Q: How can a nanobody grip a helical surface that mixes greasy leucines with charged side chains, covering the former without leaving the latter short of partners? The target is the HTH-type transcriptional regulator KmtR from Thiomonas sp.

Target sequence: MVAEETIELLRAMANRRRLILLSLLLDGEHNVSALQALSGHTQACVSQHLAVMRKARLVAAQRRGHSVVYRLQPQVAGAVRELLGACLAPT

Starting nanobody, numbered sequentially along the chain: QVQLVESGGGLVRTGGSLRLSCAASGSGSRLLLTKWYRQAPGLQREWIATIYVFGPTKYASSVEGRFTGSRENEETVYLYLNNLEPEDTAVYYCEVEIIRRGETYWGQGTQVTVSS

Predicted complex (target, then binder):
């Protein structure tokens, strides 16, 4: 039986822009401004996709002083790495 | 077992170019997060670029506009060094994260020497 949580994770990963953000987050935590600068997408677009990934428990928001940073949830980081790696392999 | 090899270094004149490569071998080797560093004699190791699975390469300000990182395939990334200056003389290293639960690996380094 595939848990509903697993389905929600896969749905949240199935998006080009979210895969880019997940790839950037392999490097550690980033705030929205850094993700905007690195990805080249608008702050609104980045924030919208972070919200989707946070709801699906792919990422977590953490307070760092006066700002909020995002990072991969530790319990899914391995699965994210496997998916991103699979995206590199030719069929 | 995974083996990581940097190559492409050498002696070049000021203004010249080189292509460095970072390649992994071994079953299931896929380069996820790849970072380039350099170390000149007597100095601290300096981060210069991060190549992501997806998304643009991030550069240190000292090399931005002159160096370009790219992914050739799942096992190999390149760092193109353009408009080289004597202060770019260093041993260049790649540090890679490979698909094995976030383990990182370093190569032996490749020497870049820029003459006037």
């Amino acid at each position: 039986m595939v848990a509903e949580e697993t389905i929600e994770l896969l749905r949240a990963m199935a998006n080009r822009r979210r895969l880019i953000l997940l790839s950037l987050l392999l490097d550690g935590e980033h705030n929205v401004s850094a993700l905007q600068a690195l990805s080249g997408h608008t702050q609104a677009c980045v924030s919208q996709h972070l919200a989707v990934m946070r709801k699906a428990r792919l990422v977590a928001a953490q307070r760092r002083g006066h700002s909020v940073v995002y990072r991969l949830q530790p319990q899914v980081a391995g699965a994210v790495r496997e998916l991103l790696g699979a995206c590199l392999a030719p069929t | 077992q995974v083996q990581l090899v940097e190559s492409g270094g050498g002696l070049v004149r000021t203004g010249g170019s080189l292509r460095l490569s970072c390649a992994a071998s071994g079953s299931g080797s896929r380069l996820l997060l790849t970072k380039w560093y350099r170390q000149a004699p007597g100095l601290q190791r300096e981060w210069i670029a991060t190549i992501y699975v997806f998304g643009p390469t991030k550069y240190a300000s000292s090399v931005e506009g002159r160096f370009t990182g790219s992914r050739e395939n799942e096992e190999t990334v390149y760092l193109y060094l353009n408009n080289l200056e004597p202060e770019d003389t260093a041993v260049y290293y790649c540090e890679v994260e490979i698909i094995r639960r976030g383990e990182t690996y370093w190569g032996q380094g490749t020497q870049v020497t820029v003459s006037s």

A: The starting model lays CDR2 against the target's nonpolar patch and pairs binder K35 and E97 with target D27 and R81. All structures and binding outcomes here are computed predictions, not assay measurements. Each candidate makes replacements in the running best nanobody and is compared with it.

Q: What does F54P, in CDR2, do?

A: Predicted binding is weaker. F54 rests against target L19, I20, L84 and C87, and its backbone hydrogen-bonds to target S23. With proline, the model cannot place the binder reliably, plausibly because both the aromatic ring and the backbone NH are gone.

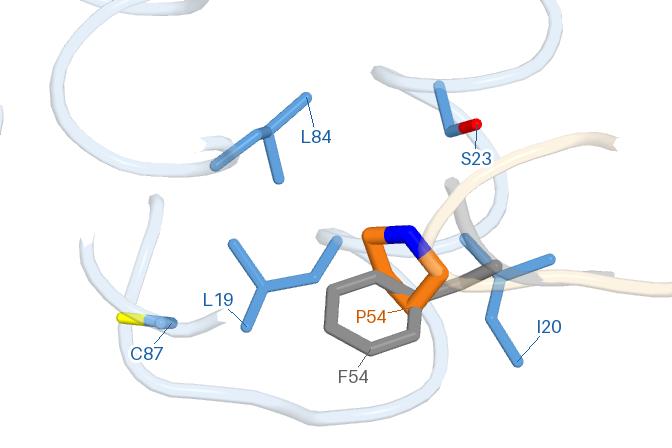
F54P near target L19, I20, S23, L84 and C87, with the old side chain gray, the new one orange and target residues blue. The close-ups each come from a single predicted structure, whose polar contacts are dashed; only those that persist from model to model count as bonds in the text.

Q: What about L33F, V53L and R101S, one in each CDR?

A: The calculation disfavors the set. Binder F33 still meets target D27, but L53 only grazes target L84, whereas valine touched L84 and L88 and made a backbone hydrogen bond to S23. Position 101 has no lasting contact either way. The binder shifts and its Y52 loses target D27, though no single replacement can be blamed.

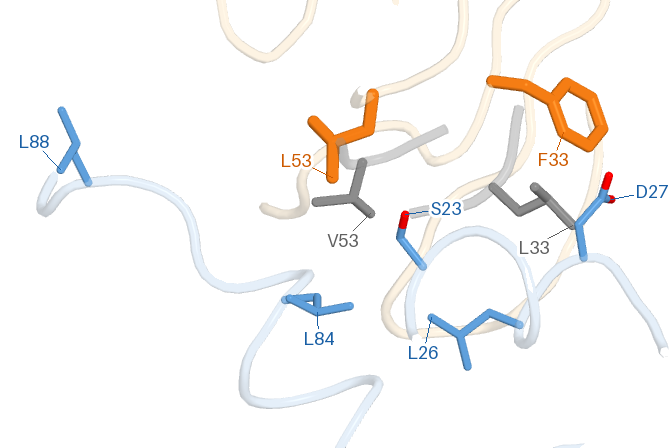
V53L and L33F with target S23, L26, D27, L84 and L88.

Q: And G102S, in CDR3?

A: Predicted binding is stronger, making this the running best. Neither residue holds a steady contact with the target, although binder L33 newly reaches target L26. Any effect is probably indirect, and the contacts do not really explain it.

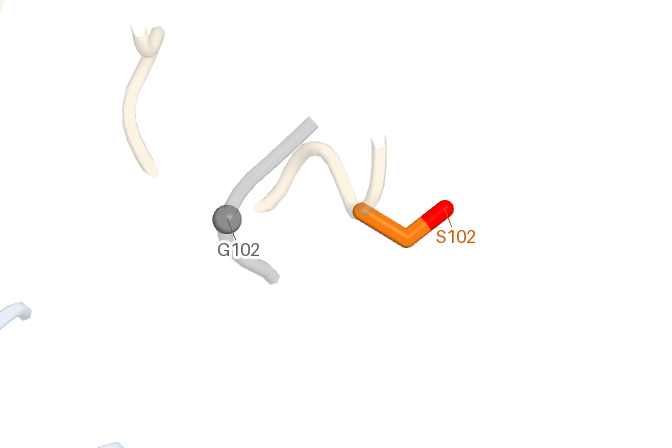
G102S, with the old binder laid onto the new pose and no target residue close enough to draw.

Q: How does V53L fare alone?

A: It is strongly disfavored by the calculation. Valine's contacts with target S23, L84 and L88 give way to an uncertain placement of the binder. The longer leucine may fit poorly where a compact, branched side chain sat.

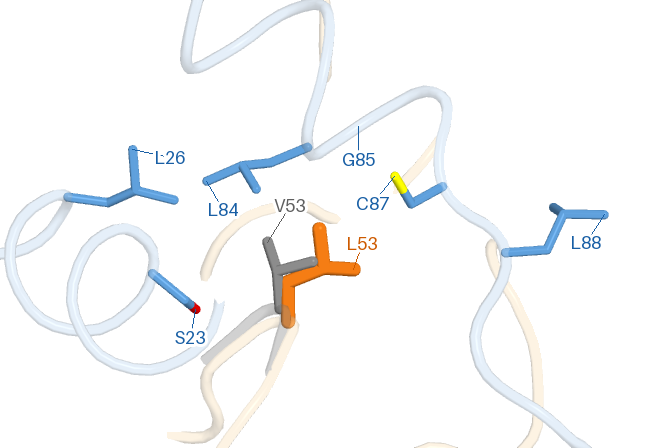
V53L beside target S23, L84 and L88.

Q: What happens with P56Q, in CDR2?

A: The calculation favors it, and Q56 joins S102 in the running best. Proline touched target L38; glutamine reaches target L24, while binder Y52 takes up L38 and binder L32 gains target L26 and L84. This apparently outweighs the loss of K35's salt bridge and of V53's contacts with target S23 and L84.

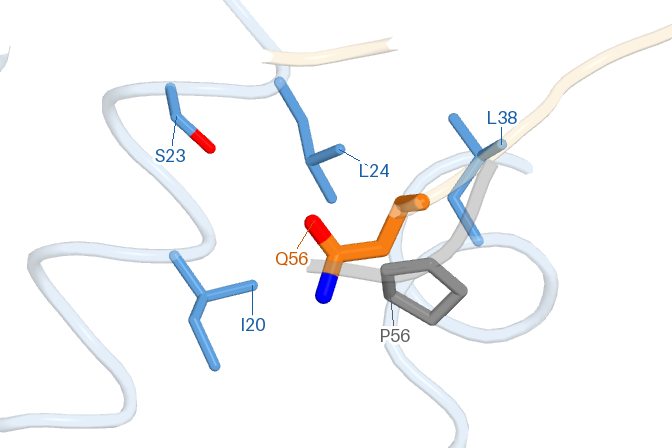
P56Q among target I20, S23, L24 and L38.

Q: And its neighbor, T57D?

A: Predicted binding is much weaker. Threonine only brushes target L38, yet aspartate leaves no dependable model of the complex. So light a contact explains little; the added charge or an altered loop shape may be responsible.

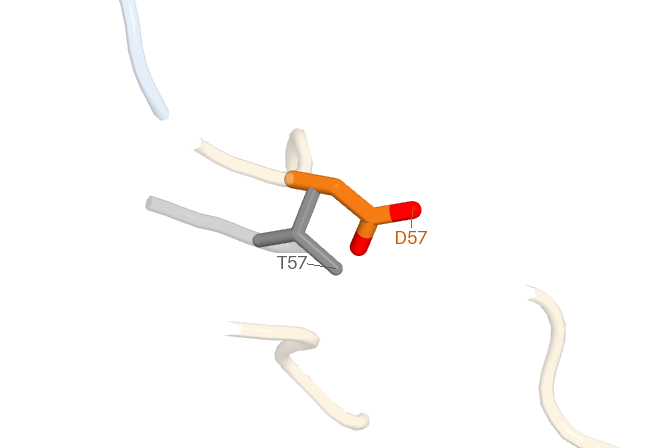
T57D, with no target residue near enough to draw.

Q: What of V53Y and K58T in CDR2, with R100T in CDR3?

A: Together they are heavily disfavored by the calculation. Binder position 53 trades target L88 for L84, including a hydrogen bond to its backbone. T58 keeps target L38 but lacks lysine's salt bridge to target D27, and T100 gives up arginine's bridge to target E82. Losing these charge pairs is a plausible cost, though nothing isolates it.

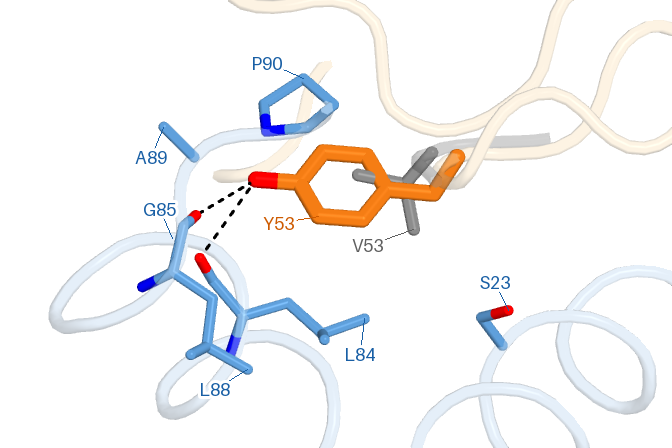
V53Y with target S23, L84, G85 and L88.

Q: What does Y52P do in CDR2?

A: It makes predicted binding far weaker. Tyrosine lies against target L24, D27 and L38 and hydrogen-bonds to D27. Proline offers neither the broad ring nor the hydroxyl and may distort the backbone, which could explain why no convincing complex emerges.

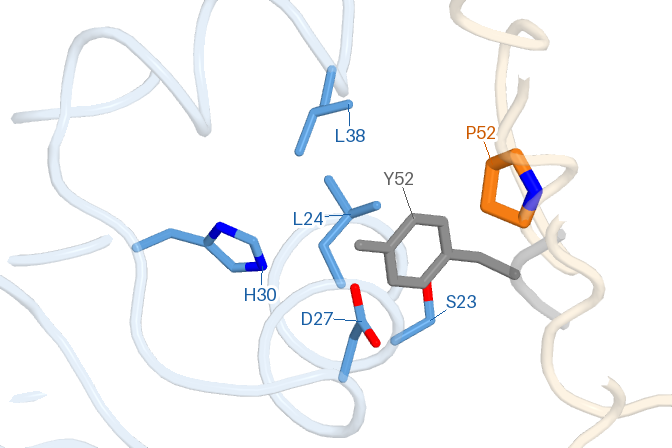
Y52P near target L24, D27, H30 and L38.

Q: How about R30N and L31I in CDR1, with S102G?

A: This candidate is favored by the calculation and becomes the running best, with glycine restored at 102. Binder R30 hydrogen-bonded to the backbone of target L88; N30 merely skims target G85. I31 loses leucine's faint touch on L88, and G102 lightly meets target R81.

Elsewhere, binder K35 regains its salt bridge to target D27, and Q56 adds target L38. Binder L32 gains target S23 while leaving R81 and L84, and L33 leaves target L26. The benefit may come from this resettling, but cannot be assigned to one replacement.

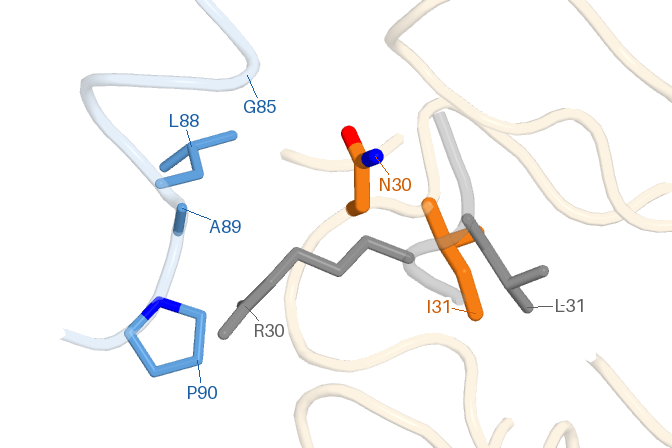
R30N and L31I near target G85, L88, A89 and P90.

Q: What about Q56A?

A: Predicted binding is weaker. Glutamine now spans target I20, L24 and L38, while alanine keeps only L38, although binder V53 picks up target L88. As with proline, a shorter side chain seems to cover too little of this patch.

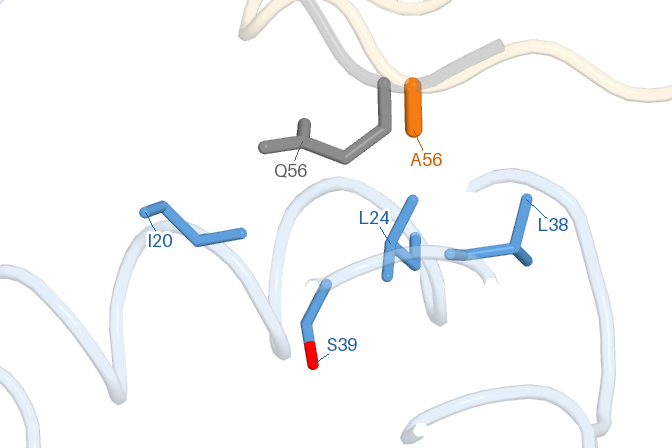
Q56A with target I20, L24, L38 and S39.

Q: And Y52F?

A: The calculation disfavors it. The ring still sits against target L24 and D27, but the hydrogen bond to D27 disappears. Since only the hydroxyl is removed, that bond probably contributes to predicted binding.

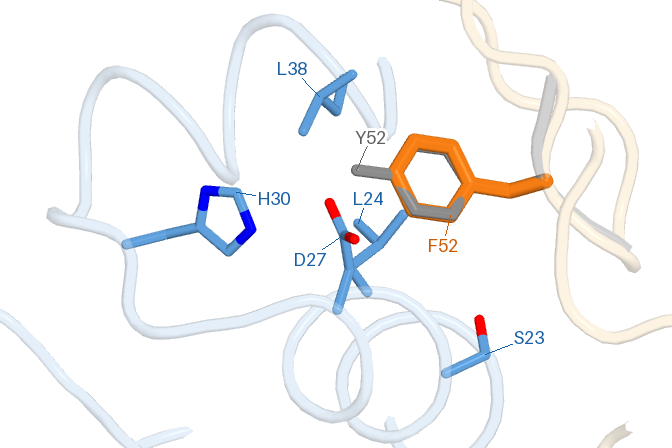
Y52F beside target S23, L24 and D27.

Q: What does E97L do in CDR3?

A: Predicted binding becomes much weaker. Glutamate forms a salt bridge with target R81, despite lying near the like-charged target D27. Leucine makes nonpolar contact with target L26 and R81, but that bridge goes, as does binder K35's bridge to D27. Binder L32 and L33 gain contacts, yet the charge pairing appears to matter more.

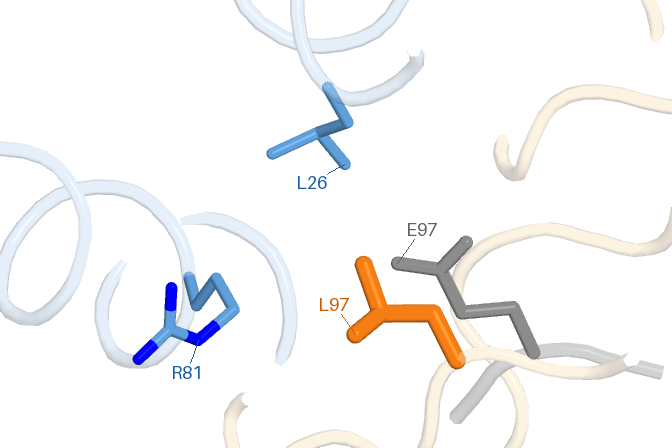
E97L with target L26 and R81.

Q: What about L32M, K58H and E97W, across the three CDRs?

A: The combination is strongly disfavored by the calculation. Binder M32 keeps target L26 and exchanges S23 for R81 and L84, while H58 retains target L38. W97 only just reaches L26 and cannot form the salt bridge to R81, and binder I99 loses its hold on R81 and L84. This echoes E97L, though the other replacements may contribute.

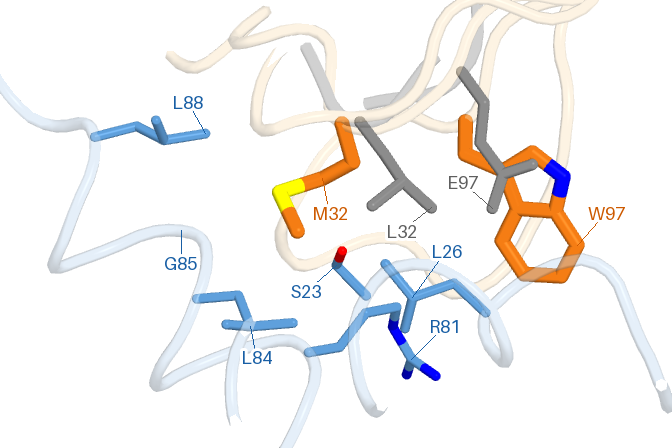
L32M and E97W among target S23, L26, R81 and L84.

Q: How does Y52Q fare?

A: Predicted binding is far weaker. Glutamine touches target L24 but loses D27, hydrogen bond included, and binder K58 comes off target L38. Polarity alone seems insufficient; tyrosine's ring probably both covers the surface and positions the hydroxyl.

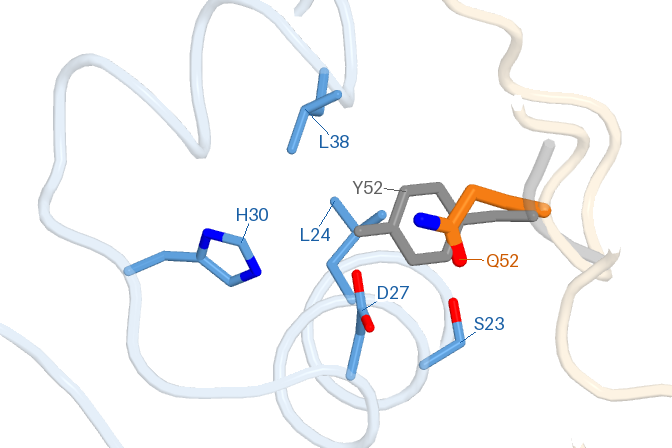
Y52Q near target L24, D27 and L38.

Q: And F54L?

A: The calculation disfavors it by a wide margin. Leucine keeps target L19, I20, S23 and L88 but misses L84, and binder I99 loses its backbone hydrogen bond to target R81. Together with the proline result, this suggests that the pocket needs the bulk of the ring.

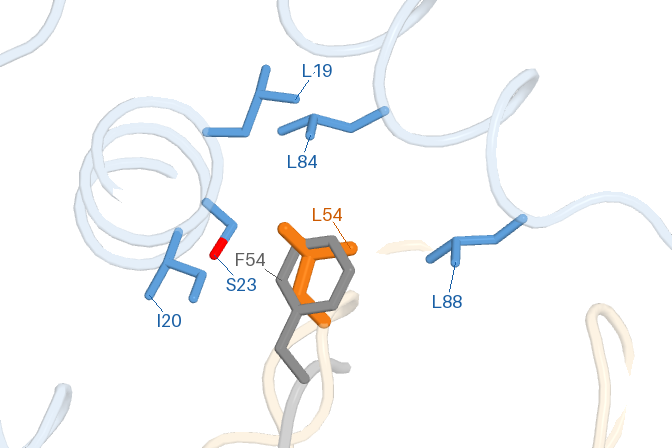
F54L among target L19, I20, S23, L84 and L88.

Q: What happens with L32K and L33F in CDR1, plus K58N?

A: Predicted binding is much weaker. Binder L32 lay against target S23 and L26, L33 against D27, and K58 against L38; afterward the binder has no trustworthy placement. A charge beside L26 could be costly, but the three effects cannot be separated.

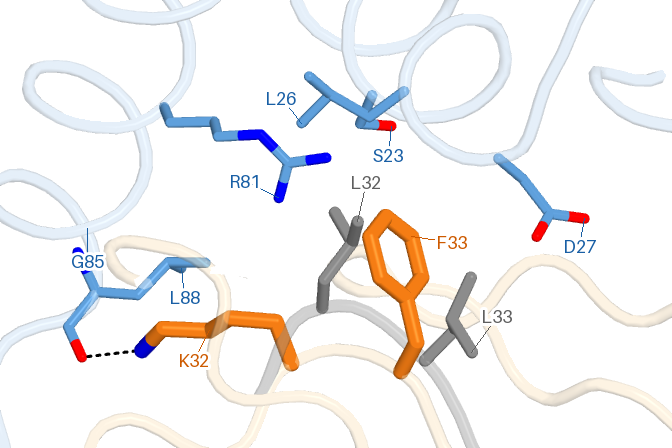
L32K and L33F with target S23, L26, D27 and R81.

Q: Which design is best overall?

A: The one carrying R30N, L31I and P56Q. Its predicted binding is far stronger than the starting nanobody's, and its interface is modelled with confidence.

Final sequence: QVQLVESGGGLVRTGGSLRLSCAASGSGSNILLTKWYRQAPGLQREWIATIYVFGQTKYASSVEGRFTGSRENEETVYLYLNNLEPEDTAVYYCEVEIIRRGETYWGQGTQVTVSS

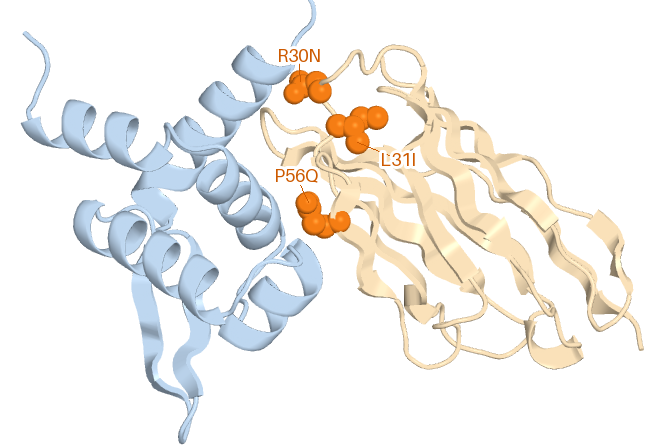
The whole final complex, with the target pale blue, the binder pale orange and side chains that differ from the start as orange spheres.

Q: What does this target want from a binder?

A: The predictions favor a CDR2 that covers the leucine-rich patch. Binder F54 supplies an aromatic ring against target L19, I20, L84 and L88, and Q56 has the reach to span target I20, L24 and L38. Binder Y52 offers a ring for target L24 and a hydroxyl for D27.

Around that core, they favor complementary charges: binder E97 for target R81 and, with less direct evidence, K35 for target D27 and R100 for target E82. The backbone of binder I98 and I99 also hydrogen-bonds to R81, while binder L32 covers target L26.

The calculation argues against proline at binder positions 52 or 54, losing the ring at either or the hydroxyl at 52, enlarging V53, shortening Q56, aspartate at 57, and trading the charge at 97 for a nonpolar side chain.